Q: The target is arsenate reductase from Uliginosibacterium sp.: MAMTTIYGIKNCDTMRKAFSWLDARRQSYTFIDFKKSPPSRQLLEEWLGRASWQQLINSKGTTWRKLPESDKLGLNSESACQLMLAHPSLIKRPILASGKAFVIGFDQAAYLSIFGDEDA

The starting binder is a nanobody, numbered sequentially: EVQLQASGGGFVQPGGSLRLSCAASGYIFSYNVMGWFRQAPGKEREFVSAILSGRRVATYYADSVKGRFTISRDNSKNTVYLQMNSLRAEDTATYYCAPTNVIVGDGGIPYADYWGQGTQVTVSS

The two are predicted to dock like this:
Amino acid sequence: MAMTTIYGIKNCDTMRKAFSWLDARRQSYTFIDFKKSPPSRQLLEEWLGRASWQQLINSKGTTWRKLPESDKLGLNSESACQLMLAHPSLIKRPILASGKAFVIGFDQAAYLSIFGDEDA
Amino acid sequence: EVQLQASGGGFVQPGGSLRLSCAASGYIFSYNVMGWFRQAPGKEREFVSAILSGRRVATYYADSVKGRFTISRDNSKNTVYLQMNSLRAEDTATYYCAPTNVIVGDGGIPYADYWGQGTQVTVSS
Repeated sequence: MAMTTIYGIKNCDTMRKAFSWLDARRQSYTFIDFKKSPPSRQLLEEWLGRASWQQLINSKGTTWRKLPESDKLGLNSESACQLMLAHPSLIKRPILASGKAFVIGFDQAAYLSIFGDEDA
Repeated sequence: EVQLQASGGGFVQPGGSLRLSCAASGYIFSYNVMGWFRQAPGKEREFVSAILSGRRVATYYADSVKGRFTISRDNSKNTVYLQMNSLRAEDTATYYCAPTNVIVGDGGIPYADYWGQGTQVTVSS
């Protein structure tokens, strides 16, 4: 059975949707709260090997808008990694890792593909 | 080592159809997602379509191709297909298939680390 880990910030609407979806289908998972266990550089480097920094960073939120323009100029994988280390709230959530699957954000179709449609 | 072979491109008139194939070997079908991407000259690579494997099949399409393109998968042949109907000049591009285990659920484009040689699709009158 593949291990399932879900990452994010506990008090967020998309996190609540993901938890409710998984719980309703009796899926076992480990939750890692970025506020209690900020992502390590090694974890972020692993994620950047799987997804682009543009896919990982929430550039539509308040944290992004409050960043100095110098921090946002000329971003690349390394500087984006540094930003996410400094500001975990920039990271899109939830992030679900299950076996080889890696889902950024809550996507019900993707969750159904991974876990099945036994919600009846 | 993962090996990908995209094929099926060609010249076609506007309104025509083509079927692209992506044959994979090795461990490529251990990925949950197979995707089609395209790149026109002078433009950035863009997402076209993706199919998820697993307990339930799910498909994704870029808005520009939705309703005209259909992605499918034959696990017995380790092959993914892209049926392209109602082709238009703006569909002209090199098409690539790529495996990924990444899904961006807020409408983002799936990322792919590896994509083999593409197949050219040219739509012109």

A: All structures and binding effects here are predictions, not measurements.

Q: The starting binder has no reliable pose, so its R56 in CDR2 and I103 in CDR3 have no assignable contacts. How do R56M and I103Y affect binding?

A: Predicted binding strength decreases. The pose remains uncertain, so contacts offer no explanation.

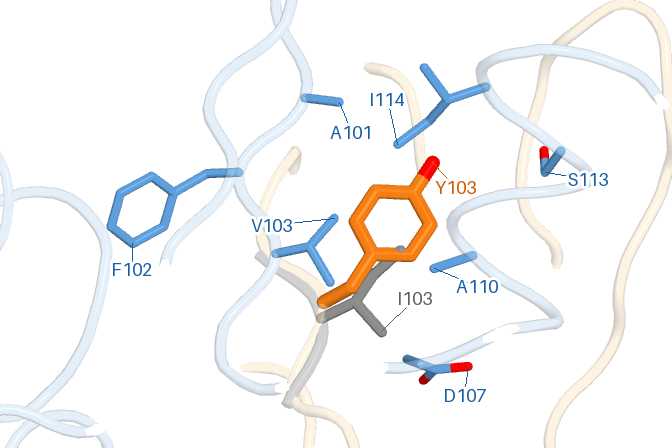
I103Y near target V103 and A110, with the old side chain gray, the new orange and the target blue. In every panel, a dashed line is a polar contact in that particular model; the text follows the consensus of the predictions, so the two can differ.

Q: Binder S30, in CDR1, also lacks defined contacts. Is binding gained or reduced with S30L and I103T?

A: Reduced, the predictions say, again without a trustworthy pose.

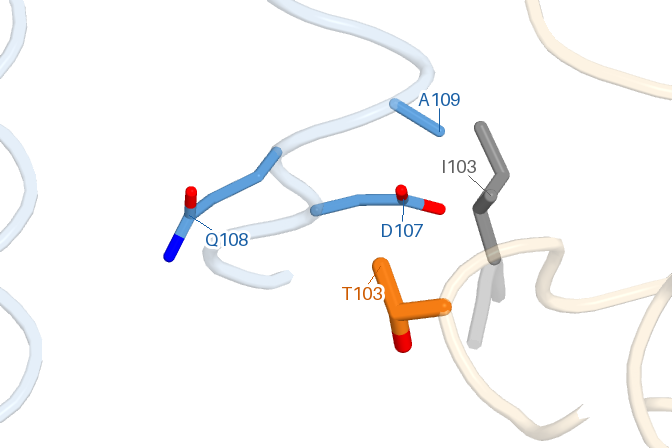
I103T near target D107, Q108 and A109, with the old binder overlaid on the new pose.

Q: Binder R55 in CDR2 and N101 and G105 in CDR3 are likewise unplaced. Is the R55K, N101Y, G105S mutant a weaker or stronger partner?

A: Stronger, by prediction, and it becomes the working design. A pose emerges: K55 forms a backbone hydrogen bond with target S113 and lies against F115 and G116. Y101 touches target K100, while Y101 and S105 pair backbones with target F102 and I104. CDR3 probably extends the target's sheet, though no single substitution can be credited.

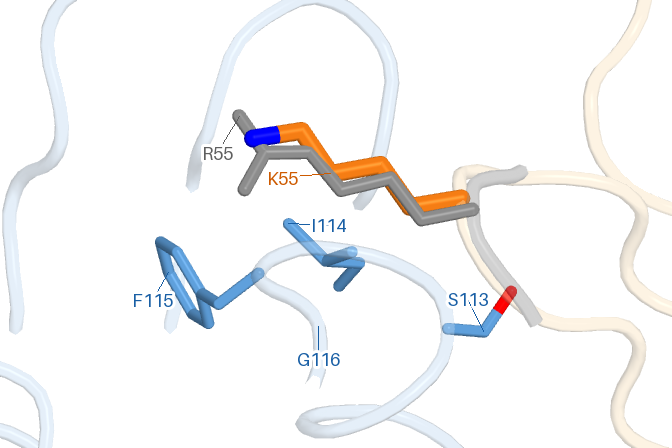
R55K beside target S113, F115 and G116.

Q: In CDR2, S53 grazes target S113, and G54's backbone hydrogen-bonds to it. Which way does affinity move with S53P and G54S?

A: Downward, as modelled, and the pose becomes uncertain. Proline and the loss of glycine may both restrict this turn.

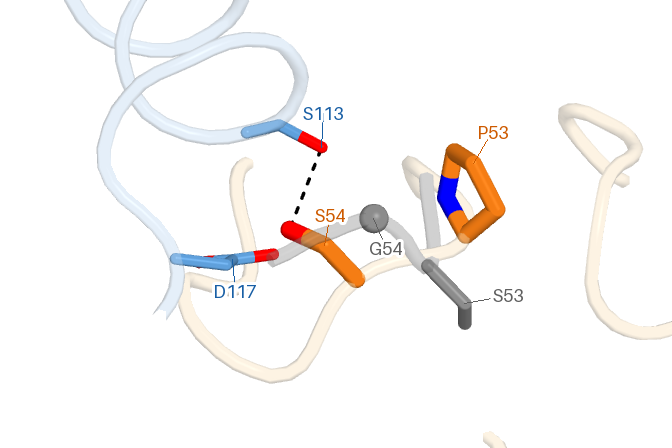
S53P and G54S near target S113 and D117.

Q: Binder G54 bonds to target S113; S105 bonds to target I104 and touches G105 and D107. What is the impact of G54A and S105T?

A: Computed binding strength decreases, with no dependable pose. Both mutants replacing G54 lose the pose, suggesting the turn needs glycine, though neither isolates it.

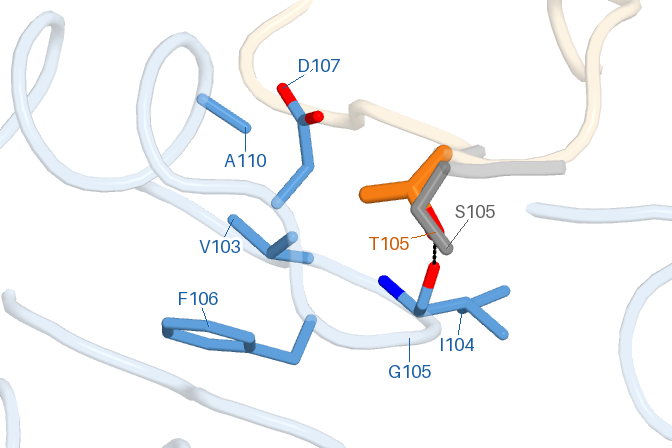
S105T near target I104, G105 and D107.

Q: Binder L52 touches target A110 and S113. R56 touches target L112, bonds to S113 and salt-bridges D117. Do L52M and R56H gain or reduce binding?

A: A gain is predicted, and both are kept. M52 also reaches target I114, while H56 adds G116 and trades the salt bridge for a hydrogen bond. Fuller packing along this helix may explain it.

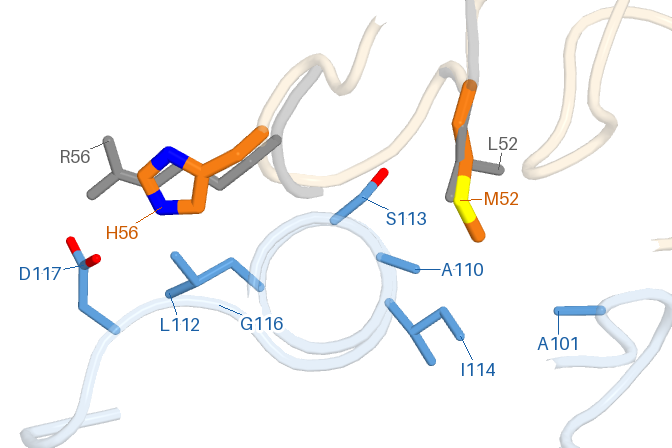
L52M and R56H beside target L112, I114, G116 and D117.

Q: Binder M52 rests on target A110, S113 and I114; P110, in CDR3, has no lasting contact. Do M52F and P110G make a weaker or stronger partner?

A: Stronger, the predictions indicate, and both stay. F52 keeps the same partners, and G110 brushes target R50 and Q55. Binder Y111 now pairs with target R50's backbone and touches A51 and S52, perhaps because glycine lets the loop settle.

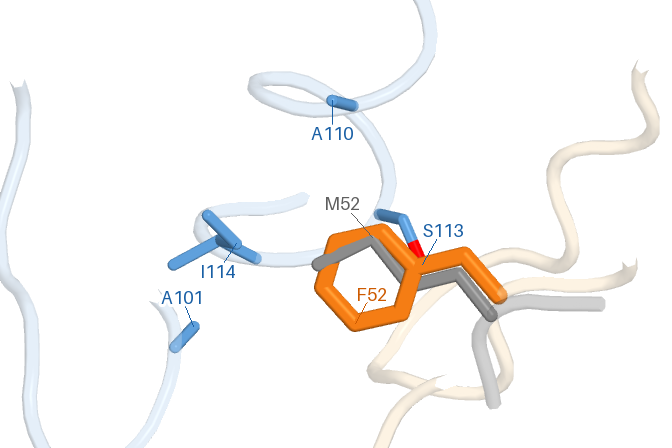
M52F against target A110, S113 and I114.

Q: Binder H56 touches target L112 and G116 and bonds to S113 and D117. Where does affinity go with H56R?

A: Sharply downward, by prediction. Arginine loses target G116 and D117, and binder Y111 leaves target G49. A ring probably fits here better than a long, flexible chain.

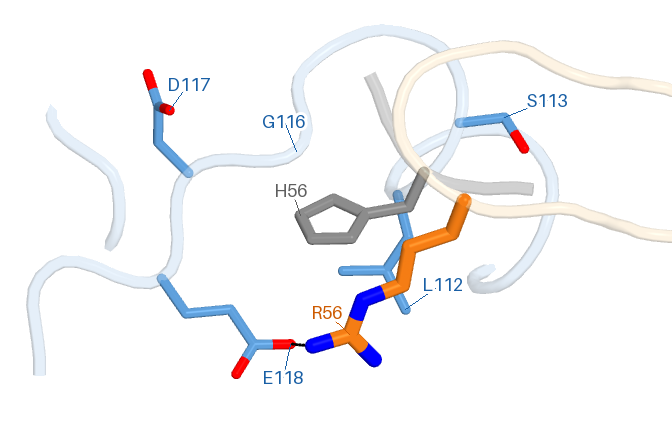
H56R near target L112, G116 and D117.

Q: Binder K55 bonds to target S113 and lies on F115 and G116. What does K55L do to binding?

A: Predicted strength falls steeply. Leucine keeps those contacts, but binder H56 and Y60 lose hydrogen bonds to target D117 and A110. Lysine's charge or unbranched shape may matter; its own contacts don't explain the drop.

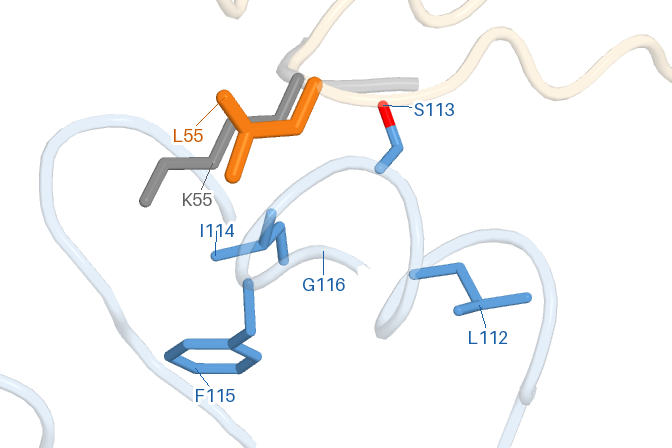
K55L beside target S113, F115 and G116.

Q: Binder Y101 touches target K100 and pairs with F102, while G110 skims target R50 and Q55. Is binding gained or reduced with Y101L and G110T?

A: Greatly reduced, as computed, and the pose is no longer reliable. Threonine may hinder a bend that glycine allows, but either substitution could be responsible.

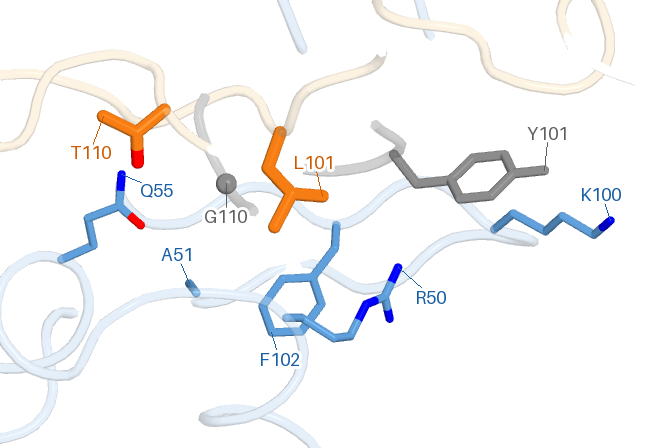
Y101L and G110T, overlaid on the earlier pose, near target R50, Q55, K100 and F102.

Q: With binder Y101 still against target K100 and F102, is Y101N a weaker or stronger partner?

A: Stronger, it appears from the predictions, so the original asparagine returns to the working design. It keeps both contacts, showing the ring is dispensable here. Binder G54 loses its bond to target S113, and the contacts leave the gain unexplained.

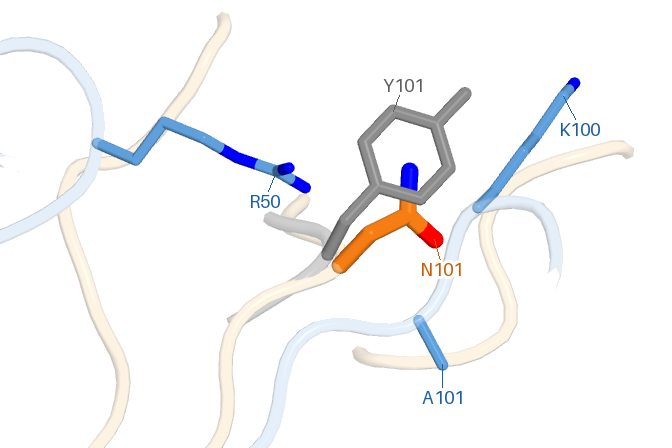
Y101N near target R50, K100 and A101.

Q: Binder F52 touches target A110, S113 and I114; H56 meets target L112, S113 and G116; I109's backbone bonds to target Q55. Which way do F52Y, H56Y and I109Y move affinity?

A: Far downward, as modelled. Y109 keeps its bond and Y56 trades target L112 for D117, but Y52 retains only target S113, and K55 loses its packing. The hydroxyl at 52 may suit the nonpolar patch poorly.

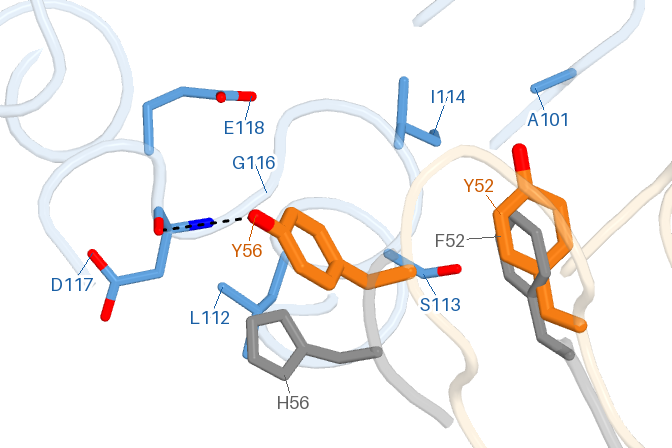
F52Y and H56Y near target S113, I114, G116 and D117.

Q: Binder K55 holds target S113, F115 and G116, and S105 meets target I104, G105 and D107. What is the impact of K55N and S105T?

A: Predicted binding strength decreases. T105 keeps its contacts and adds target F106, but N55 disengages, and binder F52, H56 and A58 lose contacts too. That points tentatively to the shorter residue at 55.

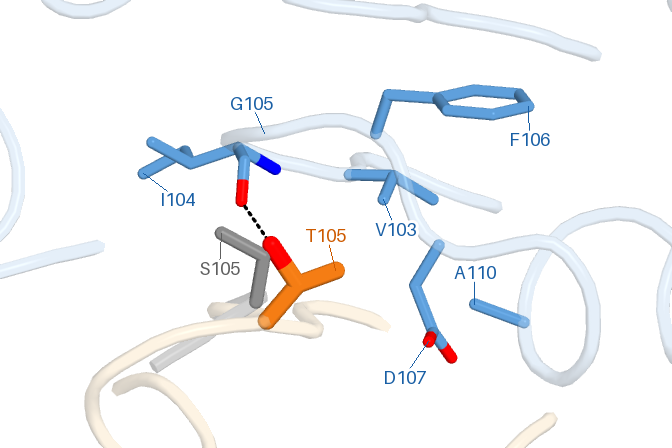
S105T beside target I104, F106 and D107.

Q: Binder V102 touches target R50 and F102, I109 bonds to target Q55, and Y111 spans target G49 through S52. Is binding gained or reduced with V102G, I109V and Y111V?

A: Much reduced, by prediction. V109 keeps its bond, but G102 hardly reaches target F102, and V111 loses target G49 and S52. The smaller side chains probably cover too little surface.

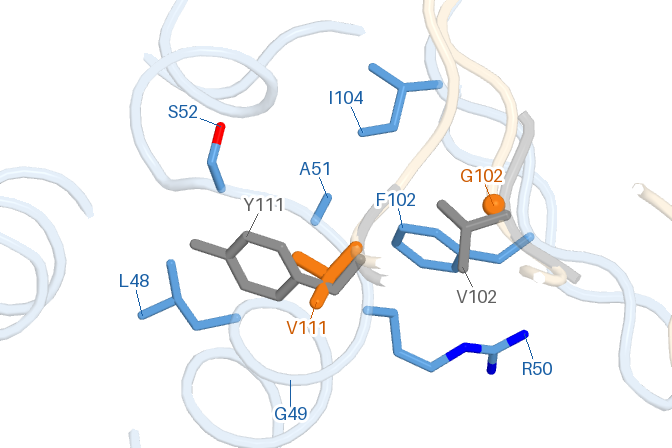
V102G and Y111V near target G49, R50, S52 and F102.

Q: Binder S53 has no stable contact, and H56 meets target L112, S113 and G116. Is the S53D, H56Y mutant weaker or stronger?

A: Stronger, as computed, and both are carried forward. D53 stays free, while Y56 keeps histidine's contacts and adds target D117. The larger ring may help, though D53 could act indirectly. H56Y alone probably does not account for the earlier triple-tyrosine loss.

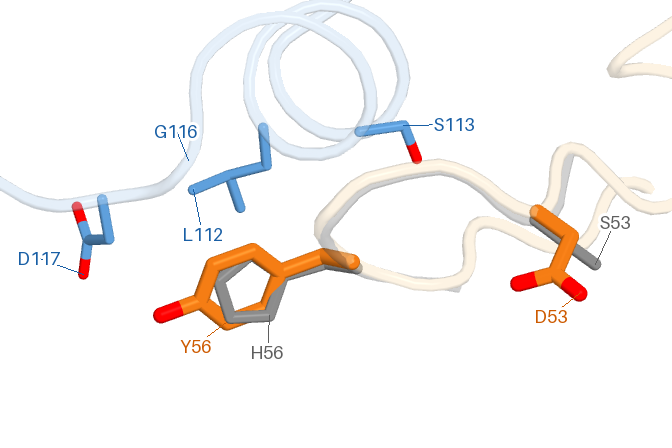
S53D and H56Y near target L112, G116 and D117.

Q: Binder S30 touches target K100, and G110 skims target R50 and Q55. Which direction does affinity take with S30R and G110L?

A: Steeply downward, the predictions say. R30 only grazes target K100, possibly repelled by its charge, though binder F29 gains a bond there. L110 just brushes target Q55, and Y111 loses its backbone bond with target R50 and its contact with S52, again suggesting that 110 suits glycine.

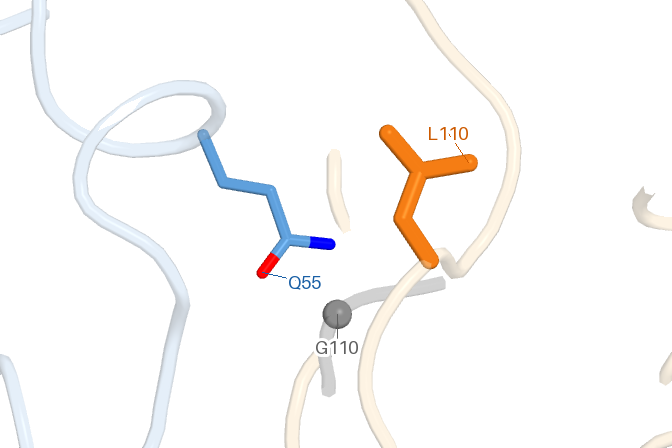
G110L near target Q55, with the old binder overlaid on the new pose.

Q: Which design is best overall?

A: The one carrying L52F, S53D, R55K, R56Y, G105S and P110G, predicted to bind far better than the start, with a confident interface: EVQLQASGGGFVQPGGSLRLSCAASGYIFSYNVMGWFRQAPGKEREFVSAIFDGKYVATYYADSVKGRFTISRDNSKNTVYLQMNSLRAEDTATYYCAPTNVIVSDGGIGYADYWGQGTQVTVSS

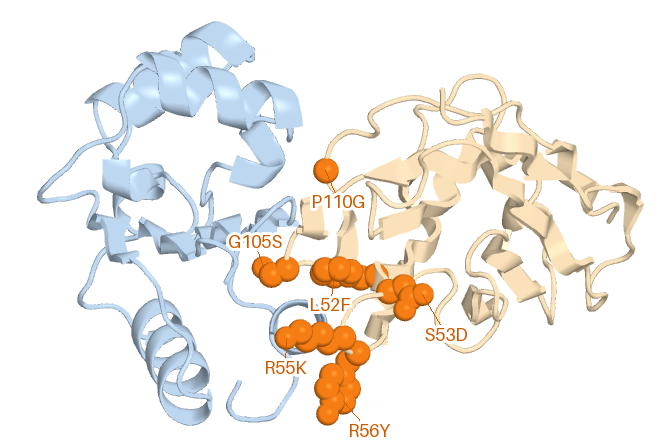
The final complex, with the target pale blue, the binder pale orange and substituted side chains as orange spheres.

Q: What does this target want from a binder?

A: The predictions favor backbone pairing of binder N101, I103 and S105 with the target's F102–I104 strand. Nearby, binder D106 salt-bridges target K92, and framework Y60 bonds to target D107. Along target A110–D117, they favor nonpolar phenylalanine at binder 52, lysine at 55 and a ring at 56. At target G49–S52, they favor a large side chain at binder 111, with flexible glycine before it.

They argue against leucine at 55 and a return to arginine at 56. Less certainly, since these substitutions come in combinations, they disfavor replacing binder G54 or G110, putting tyrosine at 52 or asparagine at 55, and shrinking V102 or Y111.